How can a small binder hold a surface dominated by charged and polar side chains? That was the problem posed by this site on an ArsR family transcriptional regulator from Acidipropionibacterium acidipropionici. Its arginines, lysines, threonines and glutamines interact well with water, and a binder must compensate for the water it displaces.

The target sequence was: MSDAKGTPSDDDLVFKALASPVRRQILDLLKESPRTTGEVCAKVQGLDRTTVLQHLRVLERAGIVNGDKVGRQRRLTLAPLPIKRIYDRWIGDYARAAVDLLESLGQ

The starting binder was a 115-residue nanobody: QVQLQESGGGLVQAGGSLRLSCAASGSISSDNDMTWYRQAPGKQREWVATMFSDGITEYASSVEGRFTLSRDNAKNTVYLQMNSLKPEDTAVYYCNLLQGGRQYWGQGTQVTVSS

Computed backbone of the complex, before any changes:
Amino acid sequence: MSDAKGTPSDDDLVFKALASPVRRQILDLLKESPRTTGEVCAKVQGLDRTTVLQHLRVLERAGIVNGDKVGRQRRLTLAPLPIKRIYDRWIGDYARAAVDLLESLGQ
Amino acid sequence: QVQLQESGGGLVQAGGSLRLSCAASGSISSDNDMTWYRQAPGKQREWVATMFSDGITEYASSVEGRFTLSRDNAKNTVYLQMNSLKPEDTAVYYCNLLQGGRQYWGQGTQVTVSS
């Protein structure tokens, strides 16, 4: 039961993960390309390495970043499916309601 | 509920070697990252090396090739083998465990490298 996707606790992990400017910056970097941990740390200024790692683990727990061993380095990649599920469940429906309102006004 | 104990520091001549240990006790999971930092008097704390849960290691450029991480999972201990030591390596060395979204710190062990 705790493994079910789309449960309130799974959504909460994704919302928590997205509720940080630093974590959104990391996601944008990974959207551009896969990166090593060191590359992410170099681009996220003002935080020590362990604090950046703490952010990365929050993203990994939410399932929106994957970390894999590639040779001698840990490669980080964006896993966007949980974000799409948040969009579908919590954002797209509300945007559809706004579109429906505009269409009703044009009728 | 997690405790870290550094050991293995001491006084050593330049060119010598030391092996630091960071032993973790308490509620330890296999999904943790262990990081060494060091801080010399009057300087900011400096990242040294990280051992990730999947066994990947990363090193600061100032120590790469001279320092090596290893782990004994049965003892929940990470080792930092420090070779070809320089006076610039003199510092208090701290270990950090990142587990379950929390950071845990040891009290530090002094390393002094004499010329």

Every structure and outcome here came from computation, not from measurement. Residues are numbered sequentially along each chain, without an antibody numbering scheme. Each candidate was made from the incumbent, the best design so far, and compared with it.

We began with Glu58→Lys in CDR2, where the glutamate formed a salt bridge with the target's Arg49. This candidate was predicted to be a far weaker binder than the starting design. It could not be placed reliably on the target, but a lysine facing an arginine would plausibly turn attraction into repulsion.

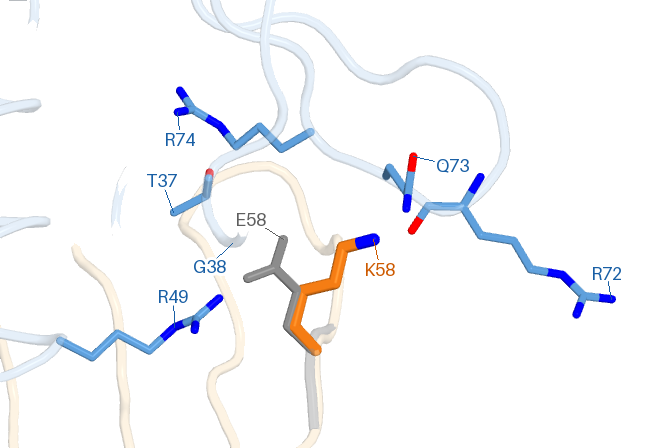
Glu58→Lys is overlaid on the earlier pose near target Gly38 and Arg49, with the old side chain gray, the new one orange and target residues blue. Each close-up shows one of several predicted models, with close polar atoms joined by dashes; some don't hold up in repeat predictions, and the text doesn't count them.

Next came Asp33→Asn/Phe52→Pro. Asp33, in CDR1, paired with target Arg57, while Phe52, in CDR2, rested against target Leu53 and Arg74. The modelled grip was far looser than before, and the binding geometry was uncertain. Losing either the charge or the aromatic ring could have been responsible.

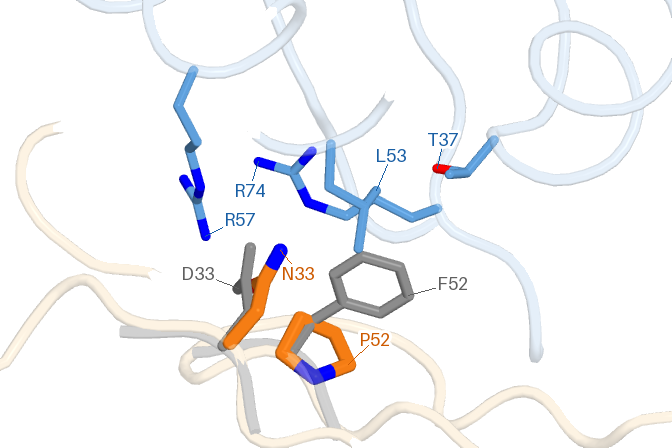
Asp33→Asn/Phe52→Pro is overlaid on the earlier pose beside target Leu53, Arg57 and Arg74.

Asp54→His/Gly101→Val replaced a CDR2 aspartate paired with target Arg74 and a CDR3 glycine whose backbone hydrogen-bonded to target Gln54. The nanobody was now expected to bind much less readily. No dependable complex emerged, leaving a lost salt bridge and a more constrained loop as possible causes.

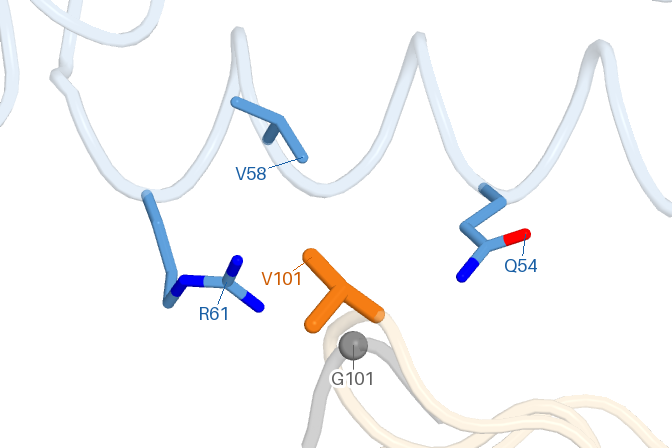
Gly101→Val is overlaid on the earlier pose near target Gln54, Val58 and Arg61.

Glu58→Leu/Arg102→Pro changed the partner of target Arg49, along with a CDR3 arginine that only grazed target Gln54. Computed binding was far weaker, with no clear placement. The proline may have contributed, but both candidates lacking Glu58 had fared badly, suggesting that its charge mattered.

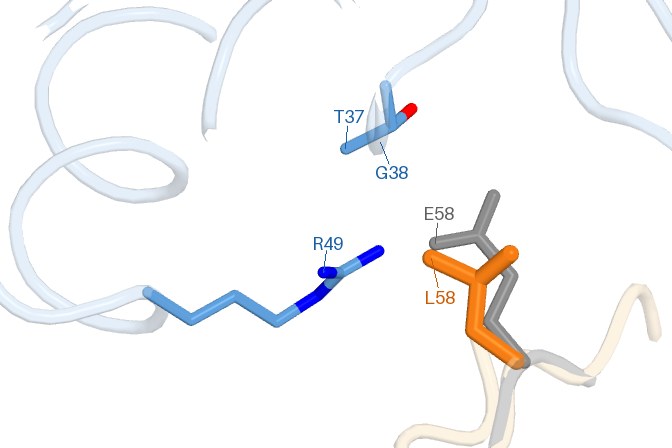
Glu58→Leu is overlaid on the earlier pose beside target Thr37, Gly38 and Arg49.

Gly100→Pro altered a CDR3 residue that made no consistent contact with the target. This variant was predicted to be a weaker binder than the incumbent. Its position on the target was unresolved, so contacts offered no explanation, although proline may have restricted the loop unfavorably.

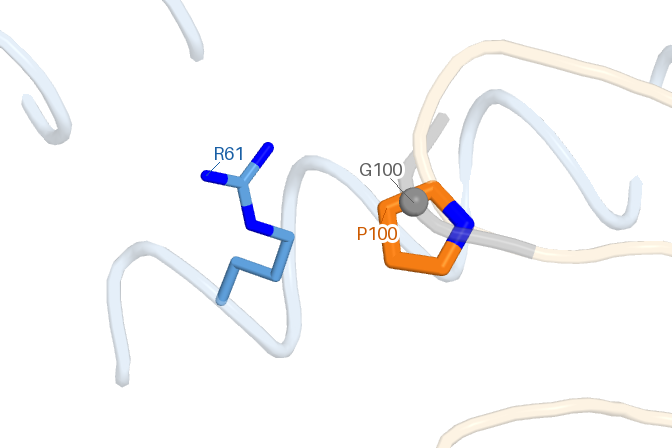
Gly100→Pro is shown with target Arg61.

Asp54→Gly changed only the aspartate paired with target Arg74. The predicted grip was looser than before. Although the new geometry was uncertain, this single substitution supported a role for the salt bridge, with glycine's flexibility another possible cost.

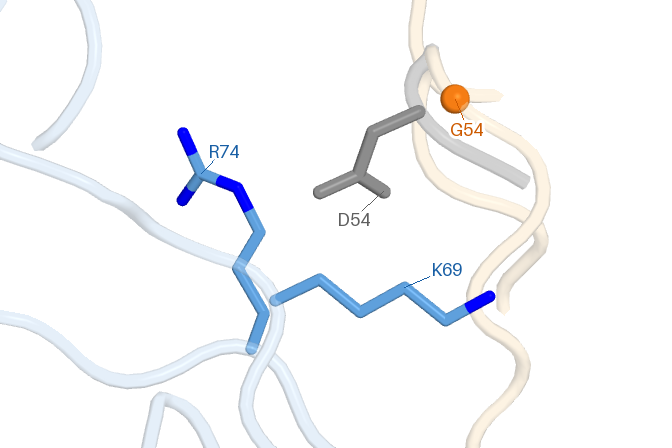
Asp54→Gly is shown with target Lys69 and Arg74.

Asn96→Leu/Gly101→Asp involved two CDR3 residues, the asparagine touching target Thr50 and the glycine bonded to target Gln54. The nanobody was expected to bind less readily. It lacked a trustworthy placement, and this pair alone could not separate the substitutions. The starting design remained the incumbent.

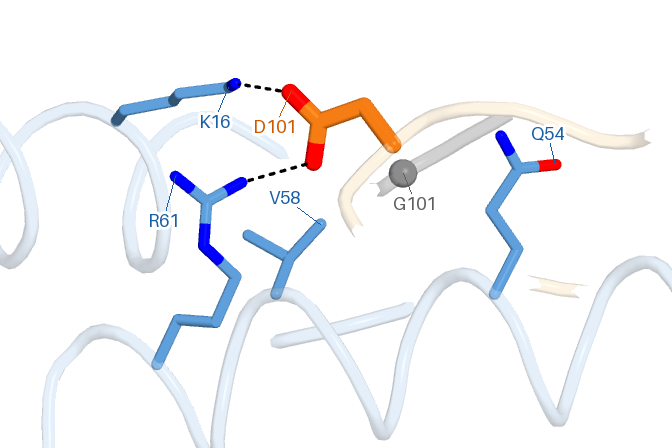
Gly101→Asp is shown with target Lys16, Gln54, Val58 and Arg61.

Gly100→Glu returned to the glycine with no regular target partner. The calculation gave tighter binding, and this candidate became the incumbent. The glutamate made no lasting contact either. General attraction to the positively charged site was one possible explanation.

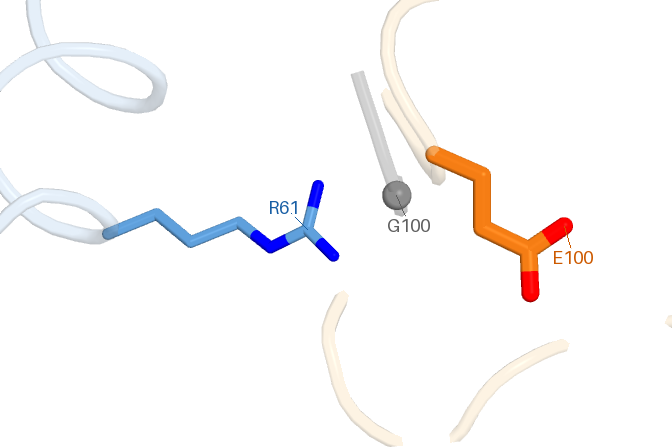
Gly100→Glu is shown with target Arg61.

On that background came Thr35→Leu/Gly101→Asp. Thr35, in CDR1, lay against target Thr50, and Gly101 still bonded to target Gln54. The candidate was predicted to be a stronger binder, and both substitutions were carried forward.

Leu35 kept the contact with target Thr50, while Asp101 preserved the backbone bond and added a salt bridge to target Arg61. Around target Thr50, the binder's Asn96 gained a hydrogen bond and Leu98 gained packing, while Tyr37 lost packing and Gln103 lost a hydrogen bond. The new charge pair may have helped, but Asp101 had also appeared in a losing candidate, and neither substitution was tested alone.

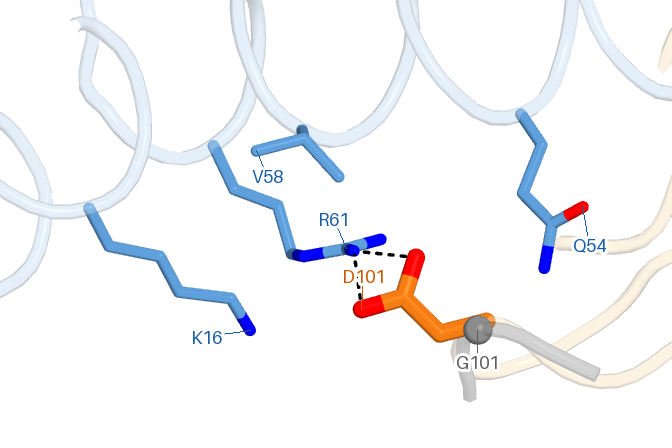
Gly101→Asp appears alongside target Lys16, Gln54, Val58 and Arg61.

Leu98→Tyr changed a CDR3 leucine nestled against the helix bearing target Thr50, Leu53 and Gln54. The modelled grip was looser than the incumbent's. Tyrosine lay against target Gln54 and Arg57, and the binder's Asp101 and Gln103 lost their hydrogen bonds to that glutamine. The larger side chain probably disturbed its neighbors.

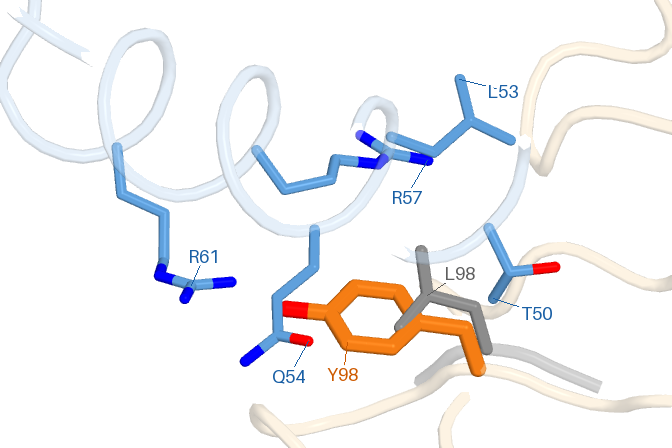
Leu98→Tyr is shown with target Thr50, Leu53, Gln54 and Arg57.

Asp101→Phe replaced the aspartate that engaged target Gln54 and Arg61. The nanobody was expected to bind about as before, and the incumbent stayed. Phenylalanine retained the backbone bond and spread across target Arg57, Val58 and Arg61, while framework Tyr37 gained a hydrogen bond to the backbone of target Arg49. These contacts apparently offset the missing salt bridge.

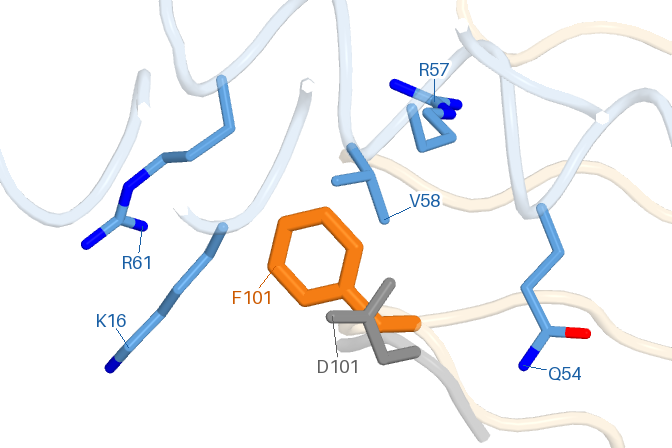
Asp101→Phe is shown with target Gln54, Arg57, Val58 and Arg61.

Leu98→Phe/Asp101→His changed both the leucine against the target helix and the aspartate paired with target Arg61. Computed binding was far weaker. Phe98 kept the leucine's partners and added target Arg57, and Leu35 reached target Arg49. His101, however, touched only target Val58, losing both the backbone bond and the salt bridge. Extra packing seemingly could not compensate, though either substitution might have caused the disruption.

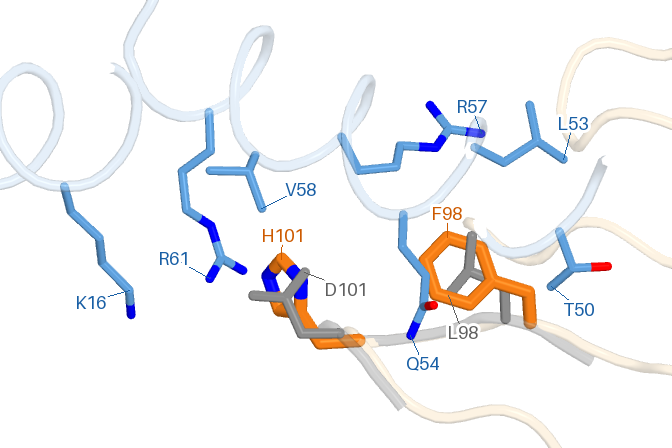
Leu98→Phe/Asp101→His is shown with target Thr50, Leu53, Gln54, Arg57, Val58 and Arg61.

Leu98→Thr put a smaller, polar residue where leucine met target Thr50, Leu53 and Gln54. This variant was predicted to be a far weaker binder. Threonine retained only the glutamine contact, and the binder's Tyr37 and Asn96 lost their hydrogen bonds to target Thr50. Those losses probably outweighed new packing by Tyr37 and new hydrogen bonds from the binder's Arg102 and Gln103.

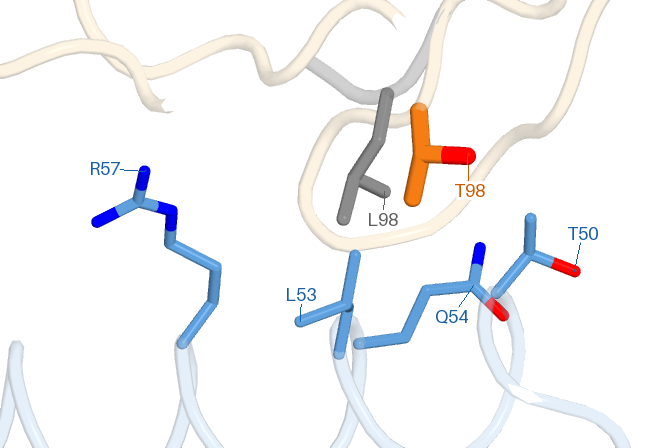
Leu98→Thr is shown with target Thr50, Leu53 and Gln54.

Phe52→Ser/Leu98→Phe changed that same leucine and the ring touching target Thr37, Leu53 and Arg74. The predicted grip was far looser. The nanobody sat differently, with Ser52 just brushing target Arg61 and Phe98 against target Gln54. Removing the CDR2 ring may have released an anchor, although both candidates containing Phe98 had done poorly.

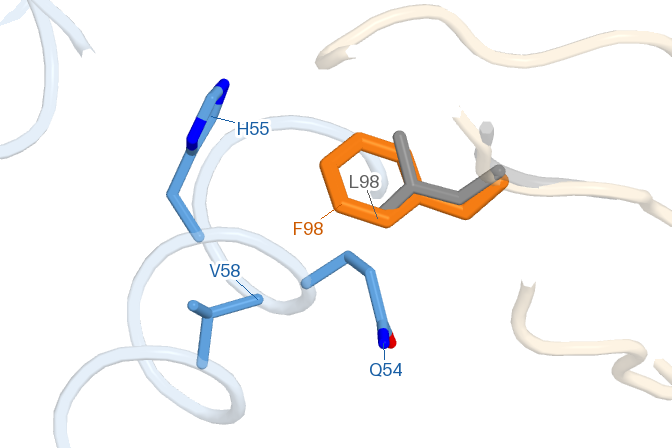
Leu98→Phe is shown near target Gln54, His55 and Val58, with the old binder overlaid on the new pose.

Leu98→Pro again replaced the side chain lying along target Thr50, Leu53 and Gln54. The nanobody was now expected to bind more readily, and it became the incumbent.

Pro98 still touched target Thr50 and Gln54, and the backbones of binder Gln99 and Arg102 gained hydrogen bonds to that glutamine. Meanwhile, the binder's Asp101 lost its backbone bond and salt bridge, and Leu35 lost its packing against target Thr50. Proline restricts backbone rotation, so it may have favored a loop shape suited to the helix, which tyrosine, phenylalanine and threonine would not enforce.

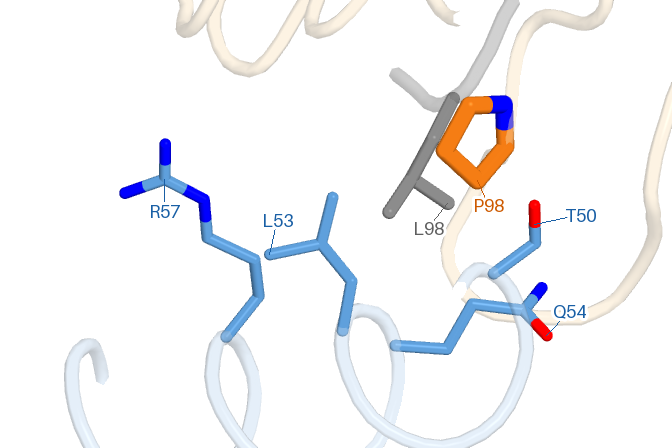
Leu98→Pro is shown with target Thr50, Leu53 and Gln54.

Met34→Arg/Ile56→Val combined a CDR1 position lacking persistent target contact with a CDR2 isoleucine against the target's strand residues Lys69 and Arg74. Computed binding was tighter, and both substitutions were kept. Val56 retained those partners and added target Gln73, while Arg34 found no regular partner. Binder Phe52 gained packing against target Thr37, as did Glu100 against target Val58. The smaller valine may have allowed closer seating, but an indirect effect of Arg34 was also possible.

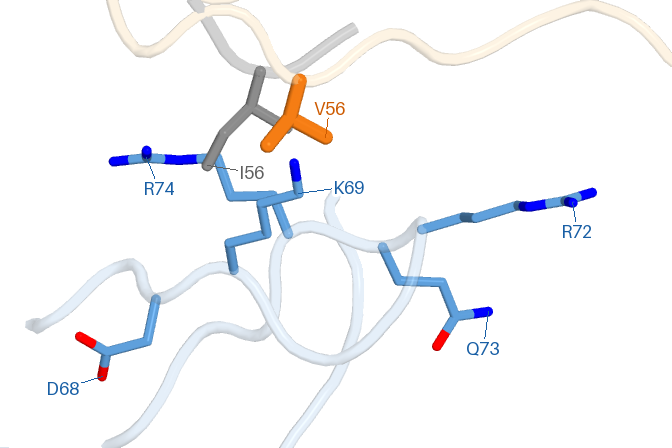
Ile56→Val is shown with target Lys69, Gln73 and Arg74.

Leu35→Pro/Phe52→Tyr replaced a leucine that now only skimmed target Arg49, Thr50 and Leu53, and the ring against target Thr37, Leu53 and Arg74. This candidate was predicted to be a weaker binder. Pro35 made only marginal contact, and binder Tyr52 and Asp33 both lost packing with target Leu53. The hydrogen bond from binder Ser53 to target Arg57 gave way to one from the backbone of Asp31, and Pro98 exchanged target Gln54 for Leu53. Either the added hydroxyl or the new proline could have shifted the fit.

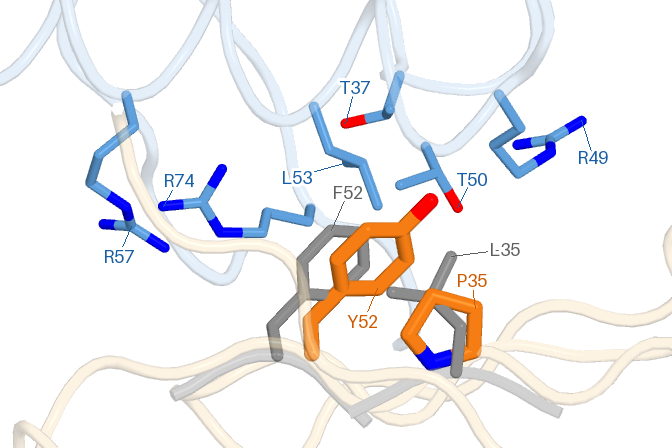
Leu35→Pro/Phe52→Tyr is shown with target Thr37, Thr50, Leu53, Arg57 and Arg74.

The best design overall therefore carried Met34→Arg/Thr35→Leu/Ile56→Val/Leu98→Pro/Gly100→Glu/Gly101→Asp. It was predicted to bind far better than the start, and its interface was modelled with confidence.

Its sequence was: QVQLQESGGGLVQAGGSLRLSCAASGSISSDNDRLWYRQAPGKQREWVATMFSDGVTEYASSVEGRFTLSRDNAKNTVYLQMNSLKPEDTAVYYCNLPQEDRQYWGQGTQVTVSS

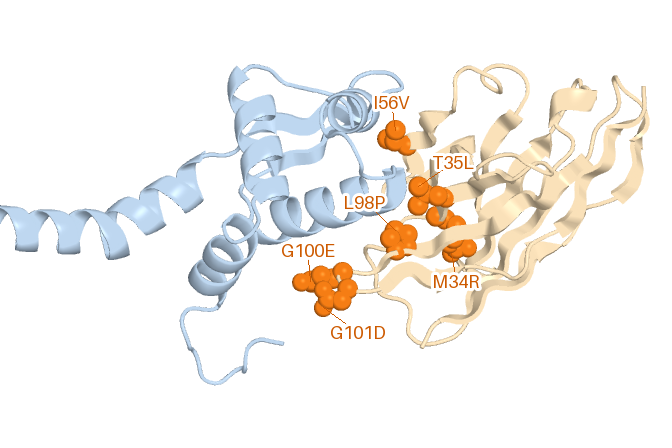
The final complex is shown with the target pale blue, the binder pale orange and the side chains that differ from the start as orange spheres.

So what did this target want from a binder? The predictions favored acidic side chains facing its arginines: binder Asp33 against target Arg57, Asp54 against target Arg74, and Glu58 against target Arg49. Binder Glu100, initially without a partner, paired with target Lys16 and Arg61 in the final model. For packing, they favored Phe52 over target Thr37, Leu53 and Arg74, with a compact hydrophobic residue at binder position 56 and framework Trp47 against target Arg49.

Along the helix, the favored design hydrogen-bonded to target Thr50 through Tyr37 and Asn96, to target Arg57 through Ser53, and to target Gln54 through Gln103 and the CDR3 backbone. Proline was the best residue tried at binder position 98, while position 101 accepted aspartate or phenylalanine before that proline arrived.

The predictions argued against removing or reversing the binder's charges at 54 and 58, placing aromatic residues or threonine at 98, or putting proline at 100. They also discouraged replacing its Asp33 or Phe52, though that evidence came only from paired substitutions.